Designing an antibody Fv against Luteococcus TorD

The target was the chaperone protein TorD from Luteococcus, a putative oxidoreductase component of anaerobic dehydrogenases, or possibly one domain of it.

Target sequence: MSVETDEEGMARSAAALRVLSTFVSAPAKAEVLDRIRSAEWLEGWPMERTEVCRAGLDLWARSAEVGEDADAVAADHARLVGGPGRVAVHPYESVHRSVEGLLFDEQTLEVRAAYAEFGLAAPHLNRAPDDHLSLELEFVAKLSERWLDATTDQERMRLASGRERFLAEHLLQWGPNFFDALGRDAGTHFHHGLALLGVDTLVQLGAGAQP

Starting Fv, numbered sequentially along each chain: VH: DVQLQESGPSLVKPSQTLSLTCSVTGDSVAAMYWSWIRKFPGNRLEYMGYVSLLGKPYYNPSLKSRISITRDTSKNQYYLDLNSVTTEDTATYYCANPNDDYWGQGTLVTVSA VL: DIVLTQSPATLSVTPGNSVSLSCRASQSVSDRLHWYQQKSHESPRLLIKFATMRESGIPSRFSGSGSGTDFTLSINSVETEDFGMYFCQQDKDYVGTFGGGTKLEIK

All structures and outcomes here were predicted by computation, with no binding measurements behind them.

1. The light-chain mutation R32Y replaced a CDR-L1 arginine that formed a salt bridge with target Asp185 but also lay near the like charge of target Arg184. The mutant ranked far lower than the starting design, which remained the incumbent. It could not be placed reliably on the target. A bulky, largely nonpolar ring may have been a poor fit beside these charged side chains.

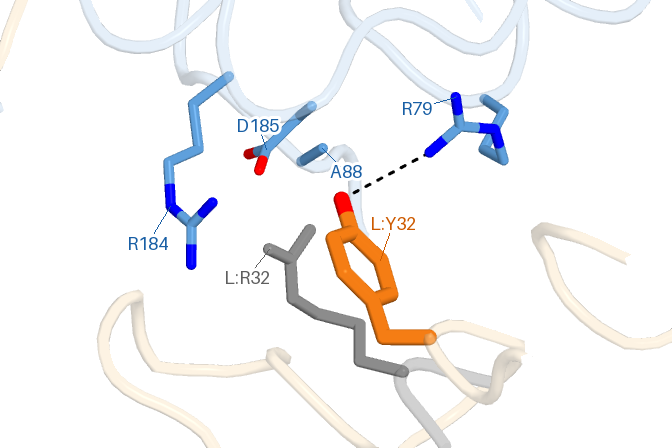
Light-chain R32Y near target Arg79, Ala88, Arg184 and Asp185, with the old side chain in gray, the new one in orange and the target's residues in blue. Here and below, any dashes link polar atoms that lie close in one sampled model; only those that persist from model to model count as bonds in the text.

2. In CDR-L2, light-chain F50R exchanged a phenylalanine that rested against target Arg79 and Asp185. The modelled interaction got weaker, and Phe50 stayed. No dependable binding pose emerged. Arginine might have paired with Asp185, but it probably brought a positive charge too near Arg79 and gave up a flat packing surface.

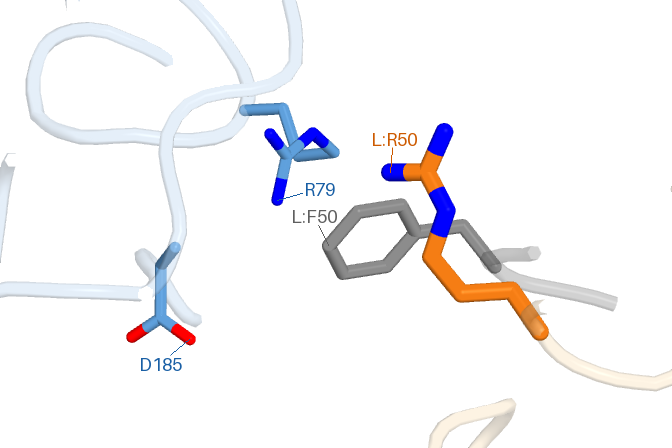
Light-chain F50R with target Arg79 and Asp185.

3. Light-chain R32L returned to the arginine that paired with target Asp185 and sat near Arg184. This mutant ranked far below the incumbent and was dropped. Its position on the target was uncertain. Leucine offers no hydrogen-bonding group, and together with the tyrosine result this suggested that the charged patch disfavored a hydrophobic neighbor.

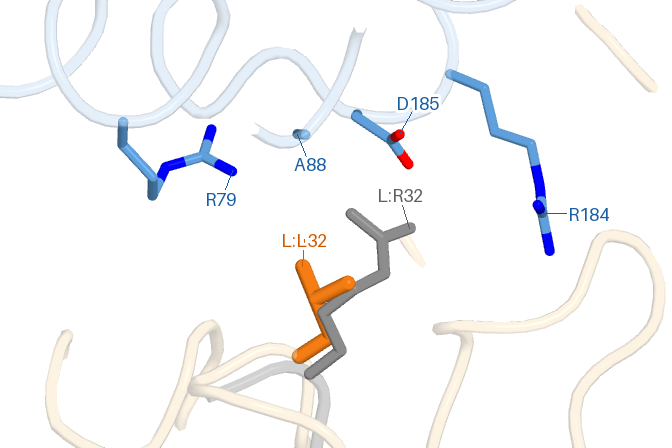
Light-chain R32L with target Arg79, Ala88, Arg184 and Asp185.

4. Light-chain D91W, in CDR-L3, changed an aspartate that lay against target Arg184, close to the like charge of Asp185. The mutant ranked lower, so Asp91 was retained. Tryptophan packed against both target residues, and light-chain Arg32 no longer sat close to Arg184. Removing these apparent repulsions was not enough, perhaps because a small acid suited the neighboring arginines better than a large ring did.

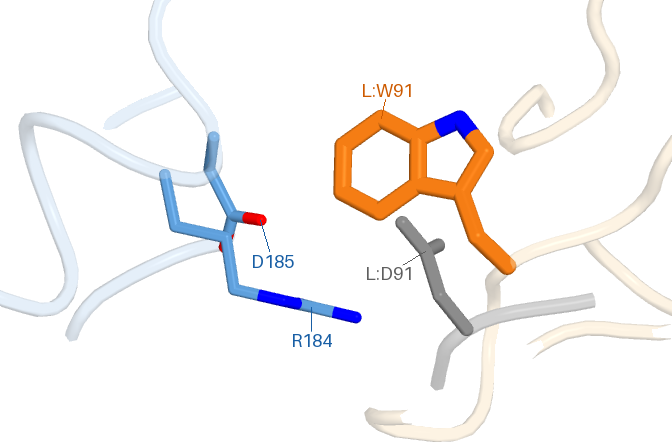
Light-chain D91W with target Arg184 and Asp185.

5. Heavy-chain L54R was combined with light-chain D93T. The CDR-H2 leucine had packed against target Pro176, Asn177, Asp180 and Val199, while the CDR-L3 aspartate only grazed Arg184. The modelled interaction became much weaker, and neither mutation was kept. The complex had no well-defined arrangement. Putting a charge on a partly hydrophobic helical surface was a plausible cause, though the two mutations could not be separated.

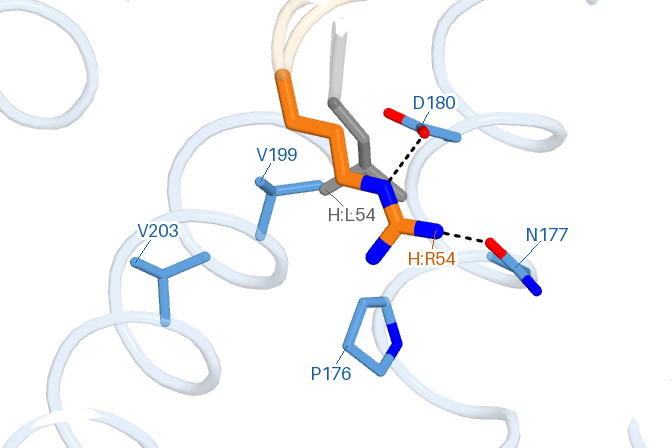
Heavy-chain L54R with target Pro176, Asn177, Asp180, Val199 and Val203.

6. The heavy-chain mutations A31Y and L54S came together. Ala31, in CDR-H1, had hydrogen-bonded through its backbone to target His192, and Leu54 had covered the patch around target Pro176 and Val199. The pair ranked far lower, leaving the incumbent unchanged. Again the pose was unreliable. Tyrosine may have crowded the interface, serine may have left the leucine's space unfilled, or both.

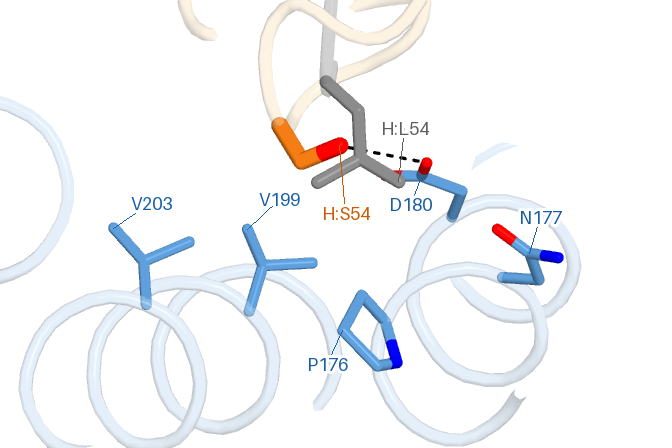
Heavy-chain L54S with target Pro176, Asn177, Asp180, Val199 and Val203.

7. Heavy-chain A30E accompanied light-chain R32H. The CDR-H1 alanine had just brushed target Val52, and the arginine had been paired with target Asp185, near Arg184. This mutant ranked higher and became the incumbent. Glu30 packed against Val52 and His32 against Asp185, while heavy-chain Leu54 lost touch with Val199. The salt bridge was therefore dispensable in this combination. Histidine may have eased repulsion from Arg184 while remaining compact and polar, but the glutamate's longer reach could also have supplied the gain.

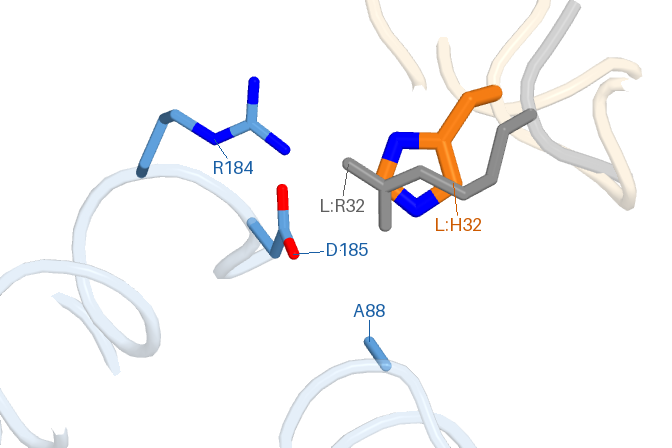
Light-chain R32H with target Ala88, Arg184 and Asp185.

8. Light-chain S30Y altered a CDR-L1 serine that had no lasting contact with the target. The modelled interaction got stronger, and the mutation was carried forward. Tyr30 reached Arg86 in a target loop, and heavy-chain Ser28 gained packing against target Glu51. Aromatic rings can lie favorably against arginine, so the tyrosine probably extended the interface to a residue that serine was too short to use.

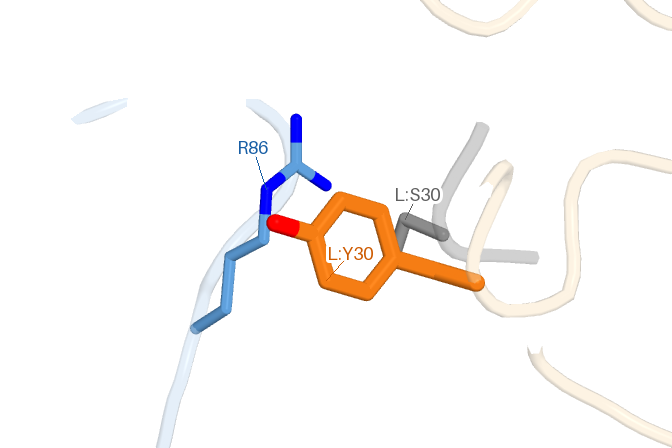
Light-chain S30Y with target Arg86.

9. Heavy-chain P57I replaced a CDR-H2 proline that made no consistent target contact. The mutant ranked above the incumbent and took its place. Ile57 also stayed clear of the target, but heavy-chain Leu53 traded packing on target Asp180 for Val199. Target Arg184 gained a hydrogen bond from the backbone of light-chain Lys92 and lost those from heavy-chain Tyr50 and the light-chain Tyr94 backbone. Releasing proline's constraint may have let the loop resettle, although these exchanges did not clearly explain the gain.

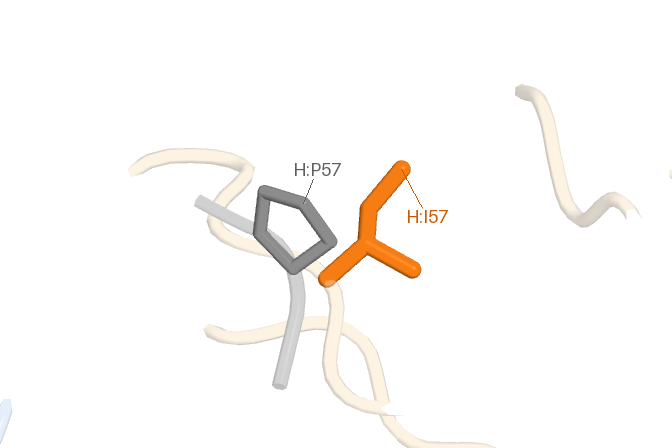
Heavy-chain P57I, with no target residue near enough to be drawn.

10. Heavy-chain E30D was paired with light-chain Y94S. The glutamate now only skimmed target Glu51 and Val52, and the CDR-L3 tyrosine packed against target Arg184. The modelled interaction weakened, so both mutations were discarded. Asp30 grazed Val52, and Ser94 made a backbone hydrogen bond to Arg184. Light-chain Asp31 gained contact with target Arg79, but light-chain Asp91 lay near the like charge of Asp185, and the Leu53 and Lys92 contacts gained in the previous mutant disappeared. These shifts may have been costly, but neither mutation could be blamed alone.

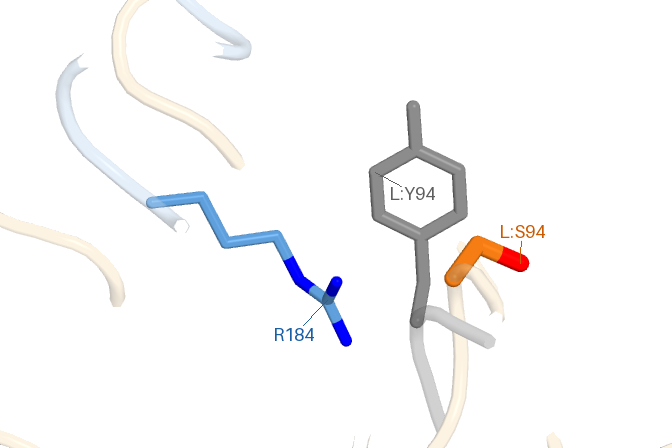
Light-chain Y94S with target Arg184.

11. Heavy-chain L53K changed a CDR-H2 leucine that packed against target Leu196 and Val199 and hydrogen-bonded through its backbone to Asp180. The ranking fell sharply, and Leu53 stayed. No trustworthy pose was found. Although Asp180 offered an opposite charge nearby, the side chain faced hydrophobic residues, where burying a lysine was probably expensive.

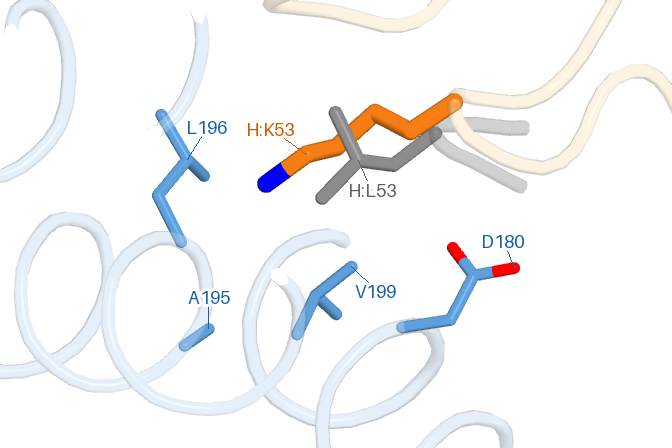
Heavy-chain L53K, laid onto the earlier design's pose, with target Asp180, Ala195, Leu196 and Val199.

12. Heavy-chain W34S was made with light-chain Y94G. The CDR-H1 tryptophan had no persistent target contact, whereas the tyrosine lay against target Arg184. The modelled interaction strengthened, and this mutant became the incumbent. Ser34 remained off the target and Gly94 scarcely reached Arg184. Heavy-chain Tyr50 regained its hydrogen bond to Arg184, and heavy-chain Leu53 shifted from Val199 back to Asp180. Light-chain Asp31 lost a salt bridge to target Arg79, and light-chain Asp91 a backbone hydrogen bond to Arg184. Either mutation may have helped the loops settle around Arg184, but the gain could not be assigned to one.

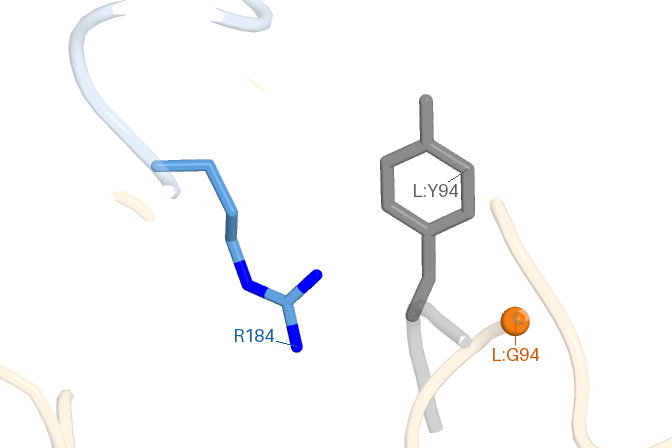
Light-chain Y94G with target Arg184.

13. Heavy-chain K56Q replaced a CDR-H2 lysine in glancing contact with target Asn177 and Asp180. The mutant ranked lower and was set aside. Gln56 hydrogen-bonded to Asn177, while light-chain Lys49 gained packing on target Gly187 and light-chain Phe50 lost it on Ala186. The new hydrogen bond may have been worth less than a positive charge near Asp180, since electrostatic attraction does not require close contact.

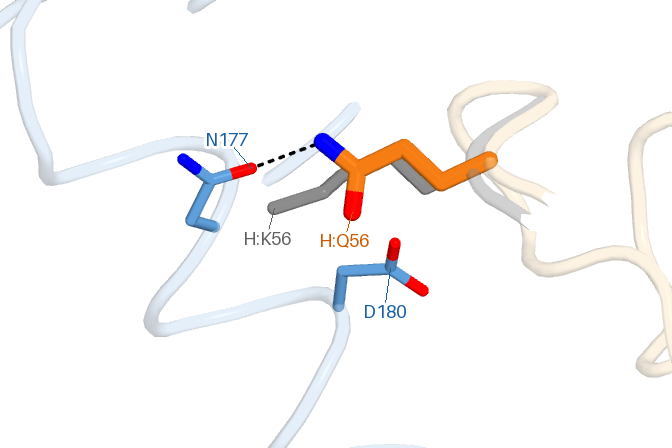
Heavy-chain K56Q with target Asn177 and Asp180.

14. Heavy-chain Y33E was combined with light-chain Y30E. Tyr33, in CDR-H1, had packed against target Asp180, Gly183 and Arg184 and hydrogen-bonded to the backbones of Asp180 and Arg184. Tyr30 had rested on target Arg86. The modelled interaction got far weaker, and both tyrosines stayed. Glu33 formed a salt bridge with Arg184, and Glu30 one with Arg86. However, Glu33 sat near the like charge of Asp180, the tyrosine's hydrogen bonds vanished, and heavy-chain Asn99 lost its bond to the Arg184 backbone. Salt bridges apparently could not replace the original fit, though each mutation's share was unknown.

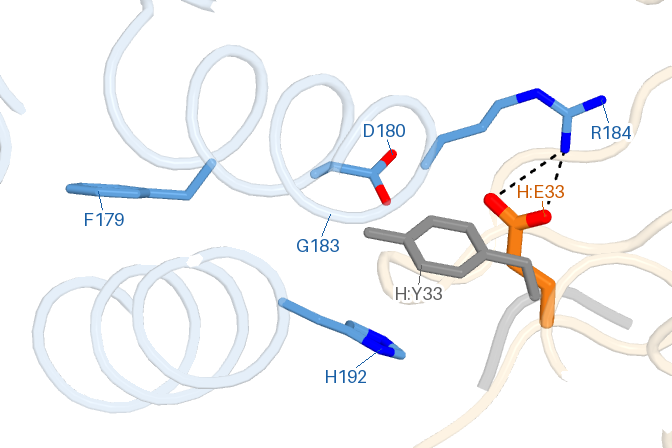
Heavy-chain Y33E with target Phe179, Asp180, Gly183, Arg184 and His192.

15. Heavy-chain L54N came with the light-chain reversion H32R. The leucine had packed against target Pro176, Asn177 and Asp180, and the histidine lightly touched target Arg79, Arg86, Ala88 and Asp185. This pair ranked below the incumbent and was not kept. Asn54 hydrogen-bonded to Asn177, and Arg32 recovered both its salt bridge to Asp185 and its proximity to Arg184. Light-chain Phe50 lost contact with target Ala186 and Gly187. Reduced packing, renewed repulsion or both could have accounted for the decline.

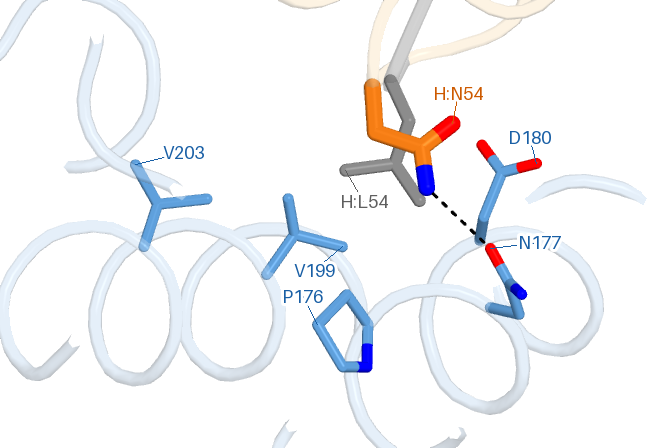
Heavy-chain L54N with target Pro176, Asn177, Asp180, Val199 and Val203.

16. Heavy-chain A31L enlarged an alanine that made only faint contact with target Glu51, Val52, Ala55 and Leu196. The mutant ranked far lower, so the incumbent stood. Leu31 packed against Glu51, Val52 and Ala55, but heavy-chain Glu30 now lay near the like charge of Glu51. Heavy-chain Leu53 exchanged Asp180 for Val199, and light-chain Phe50 lost Ala186. The extra bulk probably displaced the Fv, an interpretation consistent with the earlier mutant carrying tyrosine here.

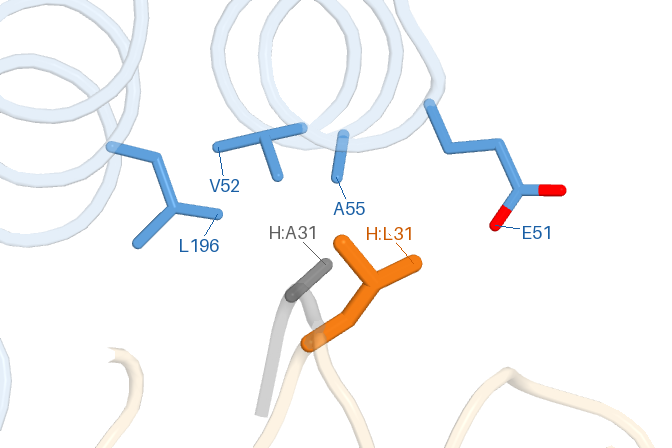
Heavy-chain A31L with target Glu51, Val52, Ala55 and Leu196.

The best design overall was mutant 12, which carried heavy-chain A30E, W34S and P57I and light-chain S30Y, R32H and Y94G. It ranked far higher than the starting Fv, and its interface was predicted with confidence.

Final sequence: VH: DVQLQESGPSLVKPSQTLSLTCSVTGDSVEAMYSSWIRKFPGNRLEYMGYVSLLGKIYYNPSLKSRISITRDTSKNQYYLDLNSVTTEDTATYYCANPNDDYWGQGTLVTVSA VL: DIVLTQSPATLSVTPGNSVSLSCRASQSVYDHLHWYQQKSHESPRLLIKFATMRESGIPSRFSGSGSGTDFTLSINSVETEDFGMYFCQQDKDGVGTFGGGTKLEIK

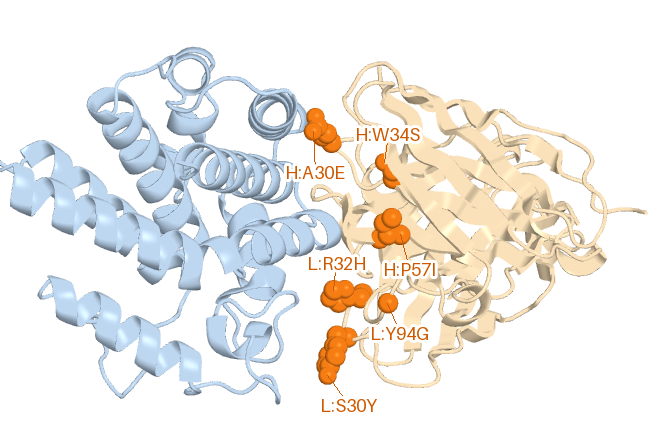
The final complex, with the target in pale blue, the Fv in pale orange and side chains that differ from the start as orange spheres.

The predictions favored an interface centered on the target helix bearing Asp180 and Arg184. Heavy-chain Tyr33 supplied ring packing and hydrogen bonds to that helix's backbone. Asp180 was also held by heavy-chain Ser52 and the Leu53 backbone, and Arg184 by heavy-chain Tyr50 and Asn99 and the light-chain Val95 backbone. Beside them, the surface around target Leu196 and Pro176 favored hydrophobic side chains at heavy-chain 53 and 54, although every mutation at 54 came with another. Lysine was preferred to glutamine at heavy-chain 56, and a small residue at heavy-chain 31.

On the light chain, the predictions favored aromatic rings against the target's arginines: Tyr30 on Arg86, and Phe50 on Arg79 and the Asp185 to Gly187 stretch. Polar residues suited the charged patch, with histidine at 32 and aspartate at 91 in the best design. The changes to avoid were hydrophobic bulk at light-chain 32 and 91, large residues at heavy-chain 31, and positive charge at heavy-chain 53 or light-chain 50. Giving up established packing for a new salt bridge or hydrogen bond generally accompanied a weaker modelled interaction.